Student: The target is Helix-turn-helix domain protein, with this sequence: MRNVERAKKIATEKGINVSFVCREIGKSRGYISQMIVSGRDFPDEMLVPVANALGVTVEELTGEEQKEKPAPQMENGLDAKAQATLNKMKKLSPEQQAAFWDMLNTTIDAVLNMPDGDGNG

The starting minibinder is: SPKEMELLLLEIAGFIIILIVYLYRKKGASVKQIREAIERFVEQWERVFGPGNEKLKELVSLIFKVIEENPNASADELAQKVNNVTDEFIANQ

Co-folded model of the target and the binder:
């Protein structure tokens, strides 16, 4: 599935008018439909503007988010929660995102510098 | 919305606290060491997002209770208990 076809599918699922998406990216209202019919796709520089107009990530637009799902376990539950958390961080300001990365790195560094213990205490 | 942002921040904080519990316990950290690590995280959080977040303080209090009641739990067991308390707390907000 081409990115232009995925964009139309996402717009339909979200109730977003395709002509609106075309206008948002500075193109004629038939731009997406004409590319679908003619077998063309978005140039790379259009992926971010289109994704923004649809309210999705570039990975959602390109289909790269379609990964194998791991089996649910405690460790896999942490992986899934980590992914969900990273997506939520995108709604924060860049300064706040940097602060979270700093907090996460501080935690990881503290663990890496910890002496190994044989007991719980 | 303001409520959505608050819950978003709680979810992010909850994840980092669960990670602290898991990684520290996997290294054999004591209850005291884990509690102190969470306290340092809360201090950093308050510098970024401001002090006086009562929901975060309540969540952290519940997590401390879980850690203190399970001093011999494995990293996986303790992280699961903390995750369950965190998810339940957020769902009730």
């Amino acid at each position: 599935m081409r990115n232009v076809e995925r964009a139309k599918k996402i717009a339909t699922e979200k109730g977003i008018n395709v002509s609106f998406v075309c206008r948002e990216i500075g193109k004629s209202r038939g731009y997406i439909s004409q590319m679908i019919v003619s077998g063309r796709d978005f140039p790379d520089e259009m992926l971010v503007p289109v994704a923004n107009a649809l309210g999705v990530t570039v990975e959602e637009l390109t289909g790269e988010e379609q990964k194998e799902k791991p089996a649910p376990q405690m460790e896999n539950g942490l992986d899934a929660k980590a992914q969900a958390t990273l997506n939520k961080m995108k709604k924060l300001s860049p300064e706040q995102q940097a602060a979270f990365w700093d907090m996460l790195n501080t935690t990881i560094d503290a663990v890496l510098n910890m002496p190994d213990g044989d007991g719980n205490g | 919305s303001p409520k959505e942002m608050e819950l978003l921040l709680l979810e992010i904080a909850g994840f980092i606290i669960i990670l602290i519990v898991y990684l520290y316990r996997k290294k054999g950290a004591s209850v005291k060491q884990i509690r102190e690590a969470i306290e340092r995280f809360v201090e950093q959080w308050e510098r970024v997002f401001g002090p006086g977040n009562e929901k975060l303080k309540e969540l952290v209090s519940l997590i401390f209770k879980v850690i203190e009641e399970n001093p011999n739990a494995s990293a996986d067991e303790l992280a699961q208990k903390v995750n369950n308390v965190t998810d339940e707390f957020i769902a009730n907000q």

All structures and shifts in binding discussed here come from computation, not measurement.

The first mutant is K27R + D76E. Binder K27 lies against target V111 and M114 and forms a backbone hydrogen bond with G117, while binder D76 only grazes target M74 and E75. What happens?

Tutor: The pair is predicted to be harmless but no help, so the starting sequence remains the working design. R27 hydrogen-bonds to the backbone of target V111 and M114, and E76 rests against M74. Both changes preserve charge, which may explain the tolerance.

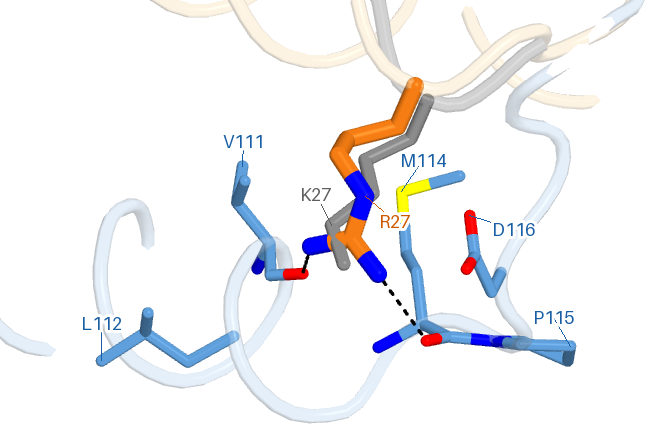
K27→R near target V111, M114 and D116, with the old side chain gray, the new one orange and target residues blue. In every panel, a dashed line is a polar contact in that particular model; the discussion ignores those that don't recur across predictions.

Student: What about L8→D + S30→H? Binder L8, in helix 1, touches target K88 and K91, and S30 sits in a loop with no lasting hold on the target.

Tutor: The computed result is essentially unchanged, and neither is kept. D8 forms salt bridges with both target lysines, perhaps trading nonpolar contact for a comparable charge attraction. H30 stays out of the interface.

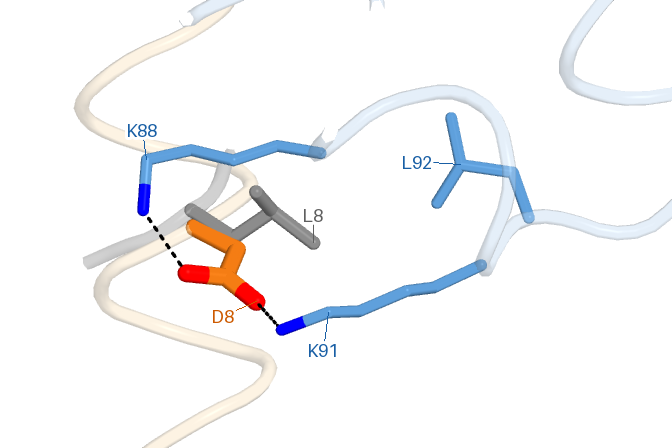
L8→D beside target K88, K91 and L92.

Student: In helix 1, binder I20 meets target T107. How does I20→A fare?

Tutor: It is predicted to be harmless, though without a gain it is set aside. Alanine hardly reaches T107, which suggests that this contact contributes little.

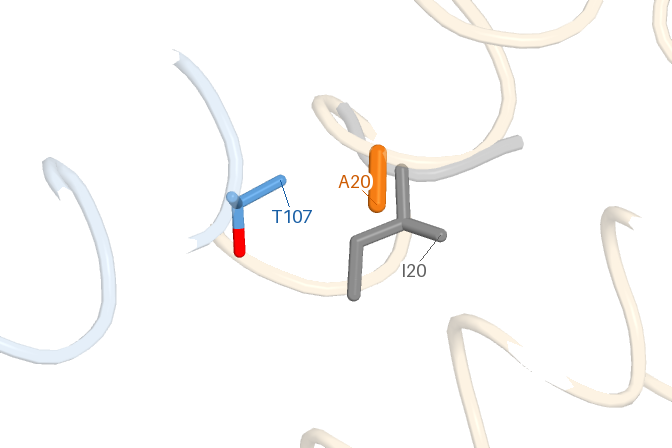
I20→A opposite target T107.

Student: Binder L9, also in helix 1, just brushes target L92. What does L9→M do?

Tutor: It outperforms in silico and becomes the working design. M9 contacts target L92 and F100, and binder I16 gains target L104, although a few contacts elsewhere disappear. The longer, flexible side chain probably reaches a hydrophobic patch that leucine falls short of.

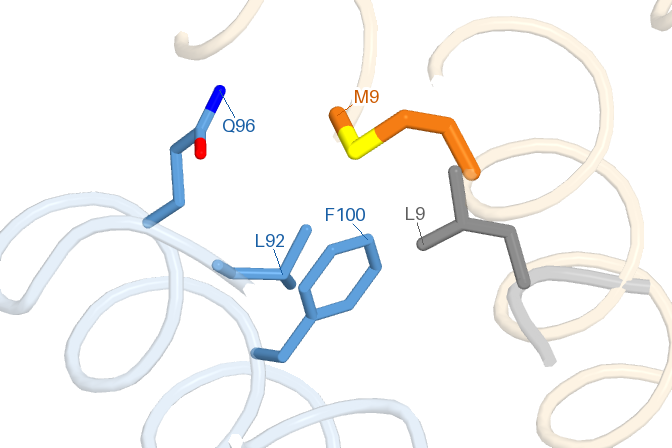
L9→M with target L92, Q96 and F100.

Student: Next is I16→T + Y22→W. Binder I16 touches target F100 and L104. Binder Y22 now lies against target M74 and hydrogen-bonds to the backbone of Q73.

Tutor: This mutant is expected to hurt and is dropped. T16 keeps F100 but loses L104, W22 keeps M74 but loses the hydrogen bond, and binder M9 and W45 both leave target F100. A smaller, more polar residue may suit that hydrophobic patch poorly, but either change could be responsible.

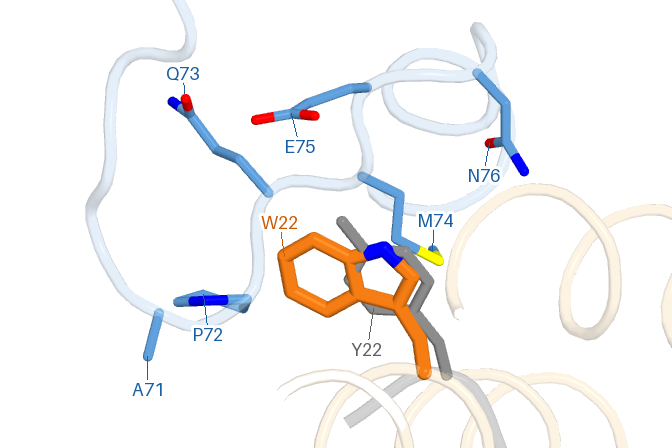
Y22→W alongside target Q73, M74 and their neighbors.

Student: In helix 4, binder N83 touches target L78 and K81 and hydrogen-bonds to that lysine. What about N83→T?

Tutor: It is computed to be neutral, so N83 stays. Threonine still touches K81 but gives up L78 and the hydrogen bond, so neither appears essential.

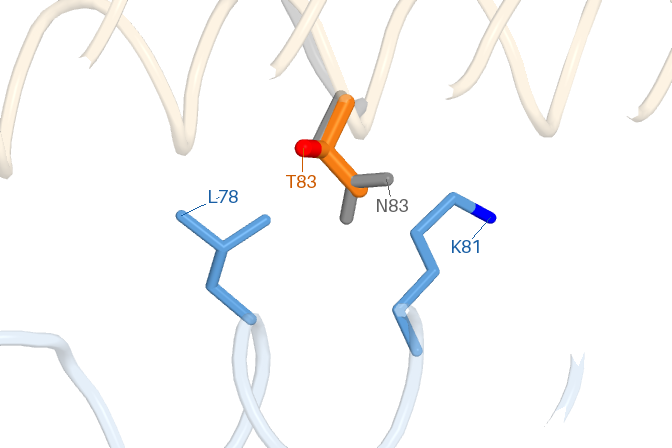
N83→T near target L78 and K81.

Student: How about A79→Y + E88→D, both in helix 4? Binder A79 is only faintly in touch with target N76 and L78, and binder E88 has no regular partner on the target.

Tutor: The pair is predicted to be helpful, and both changes join M9 in the working design. Y79 settles against target N76 and L78, while D88 remains unengaged. The ring plausibly fills space that alanine leaves empty, though this mutant alone cannot separate the two changes.

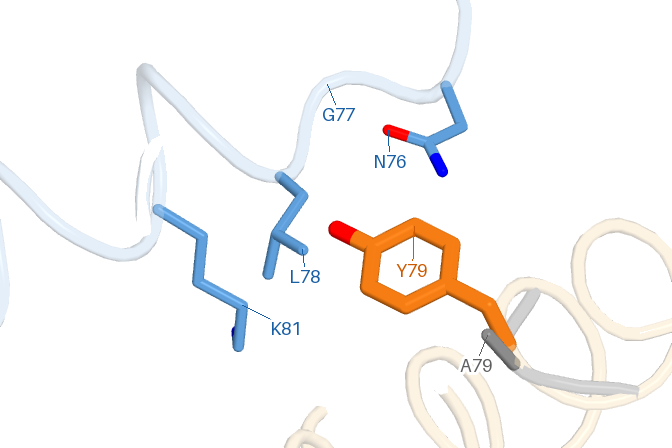
A79→Y with target N76, G77, L78 and K81.

Student: Now L8→K + F15→V, in helix 1. Binder L8 contacts target K88, K91 and L92, and binder F15 covers target K81, A82 and T85.

Tutor: It underperforms badly in silico and is discarded. K8 makes no stable contact, and V15 retains K81 and T85 but loses A82. The target's lysines may repel K8, and valine offers much less surface than phenylalanine. How the cost divides between them is unclear.

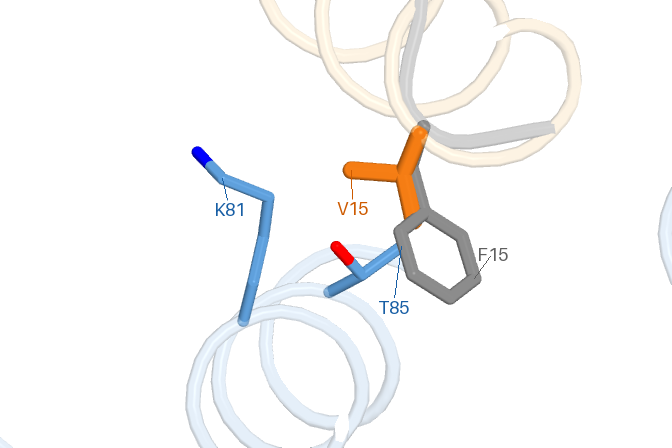
F15→V by target K81 and T85, with the old binder overlaid on the new pose.

Student: And M5→S + I12→W? Binder M5 skims target K91 and L92, while binder I12, in helix 1, nestles among target T85, M89, L92 and F100.

Tutor: These are computed to be unfavorable together, so neither is adopted. S5 remains marginal, W12 holds only F100, and binder I16 loses target L104. Tryptophan may be too bulky for the space isoleucine occupies, although the serine could contribute too.

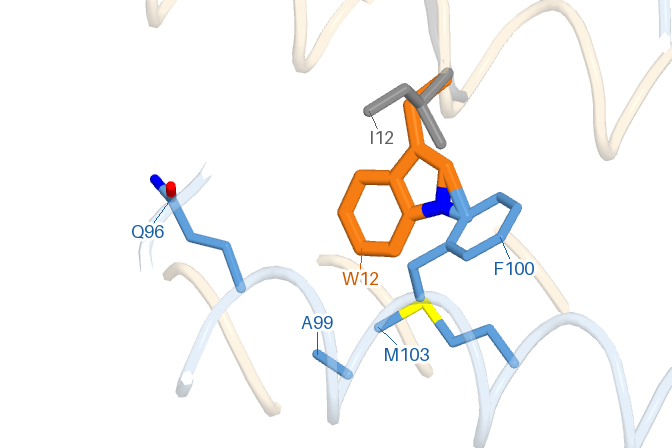
I12→W near target Q96, A99, F100 and M103, with the old binder overlaid on the new pose.

Student: What does F15→Q do by itself? The binder's ring there spans target K81, A82 and T85.

Tutor: It is predicted to be very harmful, and F15 stays. Glutamine keeps only T85, and binder I18 loses target K81. This single change shows that the position matters in the model, probably because a broad nonpolar face covers this stretch of target helix well.

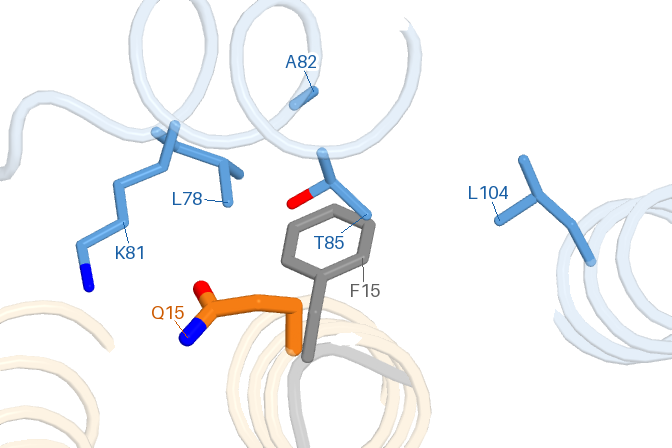
F15→Q among target L78, K81, A82, T85 and L104.

Student: Binder D87, in helix 4, forms a salt bridge with target K81. What comes of D87→Y?

Tutor: A large loss is expected, so the working design keeps D87. Tyrosine rests against K81 but cannot pair with its charge, and binder D76 and Y79 both lose target N76. Nonpolar contact seems a poor substitute for the salt bridge.

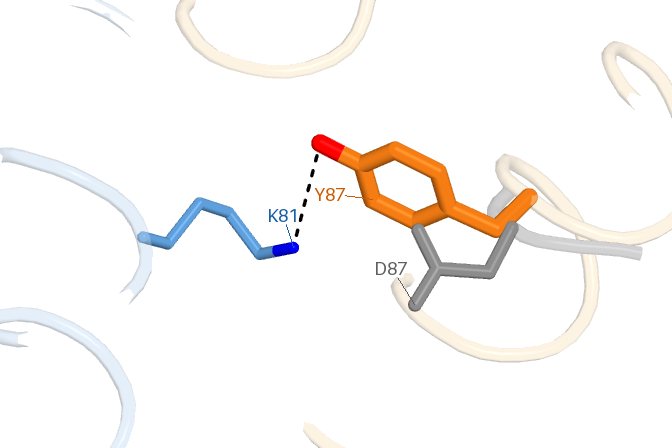
D87→Y facing target K81.

Student: Binder Y79 lies against target N76 and L78. What if Y79→A restores the original residue, with D88 still present?

Tutor: The reversal underperforms in silico, and tyrosine is retained. A79 touches target M74 instead, and the hydrogen bond from binder D76 to target N76 disappears. This isolates position 79 and supports the tyrosine as a source of the earlier gain, likely by steadying the target's loop.

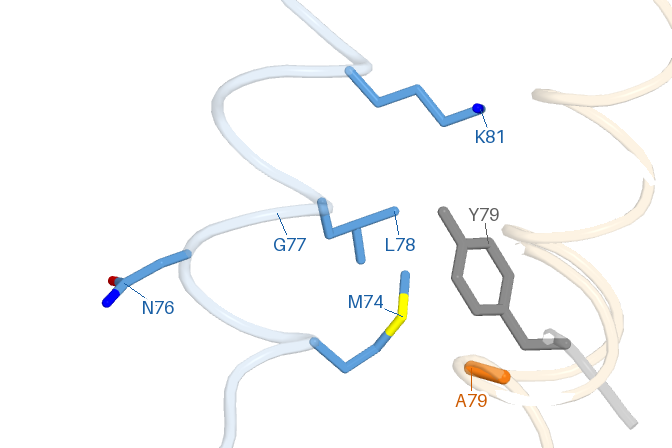
Y79→A with target M74, N76, G77, L78 and K81.

Student: In helix 2, binder F49 contacts target F100 and M103. How does F49→V do?

Tutor: It is computed to be strongly unfavorable and is rejected. Valine has no consistent contact with the target, and binder I12 also loses target T85. The ring's reach is probably what lets this part of helix 2 join the hydrophobic patch.

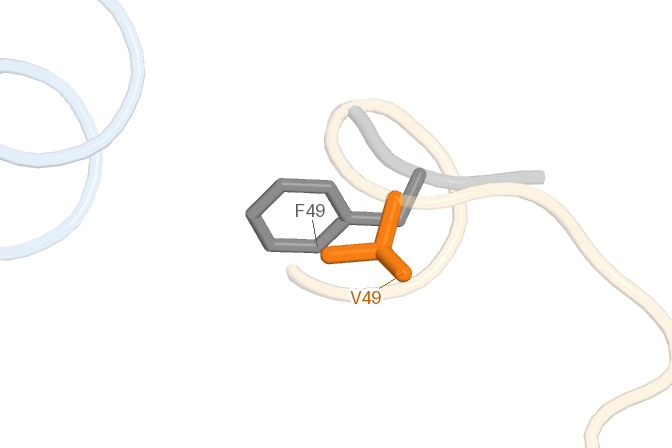
F49→V, with the old binder overlaid on the new pose and no target residue close enough to draw.

Student: Binder A13, in helix 1, only grazes target F100. What about A13→S?

Tutor: This change is expected to help, and it enters the working design. Serine is just as marginal against F100, so its own contacts do not explain the gain. Elsewhere, binder M5, F15 and F49 pick up target L92, L104 and A99 respectively, while binder W45 loses F100. A subtle shift in how the helices sit is one possibility.

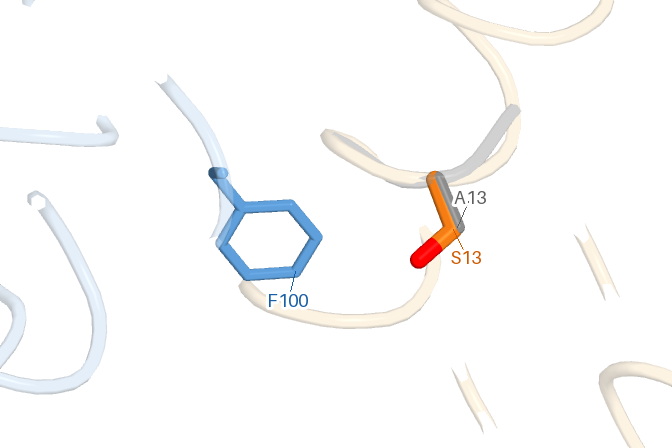
A13→S near target F100, with the old binder overlaid on the new pose.

Student: Back at the binder's salt bridge to target K81, what does D87→M do?

Tutor: The mutant is predicted to be harmful and is not kept. Methionine scarcely meets K81, and binder I18 and N83 also stop nestling against that lysine. With two different uncharged replacements faring worse, the negative charge is the likely requirement.

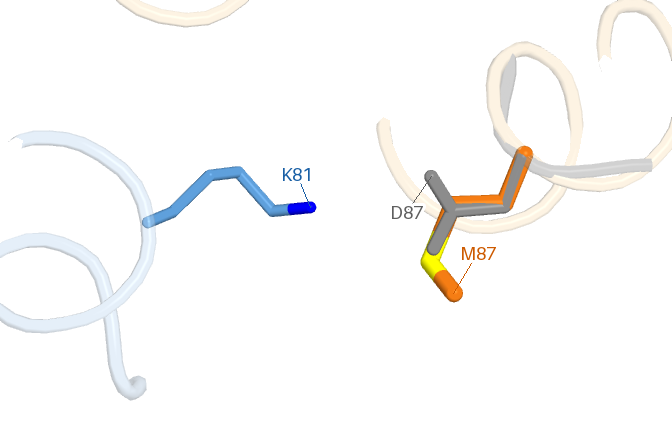
D87→M opposite target K81.

Student: Binder L19, in helix 1, touches target L78. What happens with L19→Y?

Tutor: It underperforms in silico, so leucine stays. Y19 leaves L78 for target L104, T107 and I108, while binder F15 exchanges L104 for target V37 and L78. The larger ring may displace a well-placed neighbor, so that reaching more residues brings no better fit.

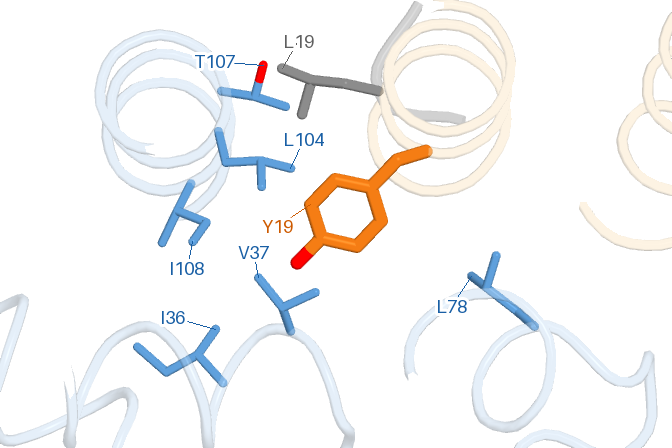
L19→Y among target V37, L78, L104, T107 and I108.

Student: Binder M9 currently rests on target F100. What about M9→K?

Tutor: It is predicted to be harmless, with no advantage, and M9 remains. Lysine also contacts F100, presumably through its long hydrocarbon stem. That fits the idea that reach matters here more than the chemistry of the tip.

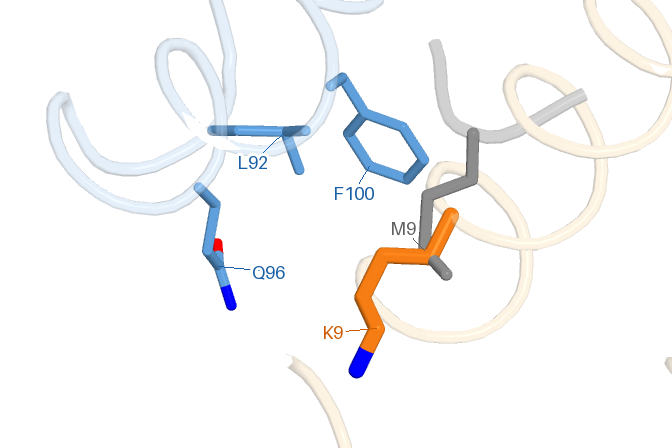
M9→K beside target L92, Q96 and F100.

Student: Consider K27→F + Y79→H. Binder K27 touches target V111 and M114 and now forms a salt bridge with D116. Binder Y79 contacts target N76 and L78.

Tutor: The pair is expected to hurt severely and is dropped. F27 keeps V111 and M114 but loses the salt bridge. H79 keeps only L78, and binder Q80 loses its hydrogen bond to the backbone of target N76. Weakening both ends of the interface may explain the size of the loss, but neither change is isolated.

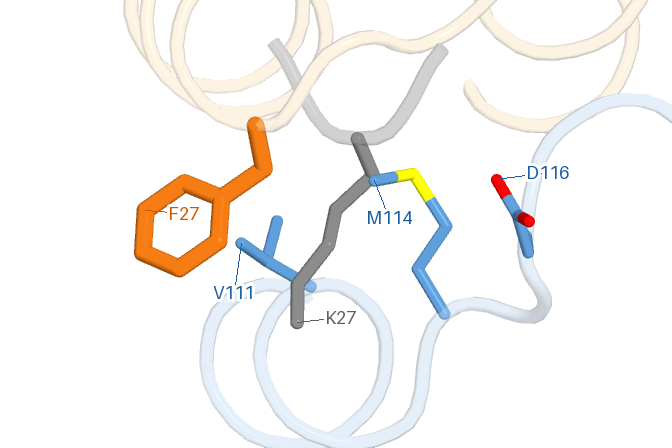
K27→F with target V111, M114 and D116.

Student: Which design is best overall?

Tutor: The working design carrying L9→M + A13→S + A79→Y + E88→D. It far outperforms the start in silico, and its interface is predicted with confidence. Its sequence is: SPKEMELLMLEISGFIIILIVYLYRKKGASVKQIREAIERFVEQWERVFGPGNEKLKELVSLIFKVIEENPNASADELYQKVNNVTDDFIANQ

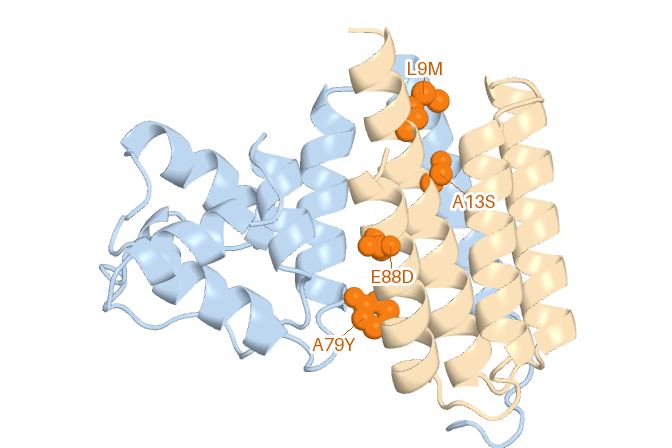
The final complex, with the target pale blue, the binder pale orange and side chains that differ from the start as orange spheres.

Student: So what does this target want from a binder?

Tutor: The predictions favor a hydrophobic face on helix 1, flanked by helices 2 and 4. The clearest requirements are binder F15 across target K81, A82 and T85, binder F49 against target F100 and M103, and the negative charge of binder D87 at target K81. They also favor tyrosine at binder position 79 against target N76 and L78, a long side chain at 9 reaching target F100, and leucine at 19. Serine at 13 is preferred for unclear reasons.

Evidence from paired changes more tentatively supports isoleucine at binder positions 12 and 16 and a positive residue at 27. Binder positions 20 and 83 tolerate the substitutions tried, and D88 has no demonstrated role.

The predictions argue against giving up the rings at binder positions 15, 49 and 79, removing the charge at 87, or crowding 19 and possibly 12 with large aromatics. Lysine at binder position 8, beside the target's own lysines, is probably best avoided too.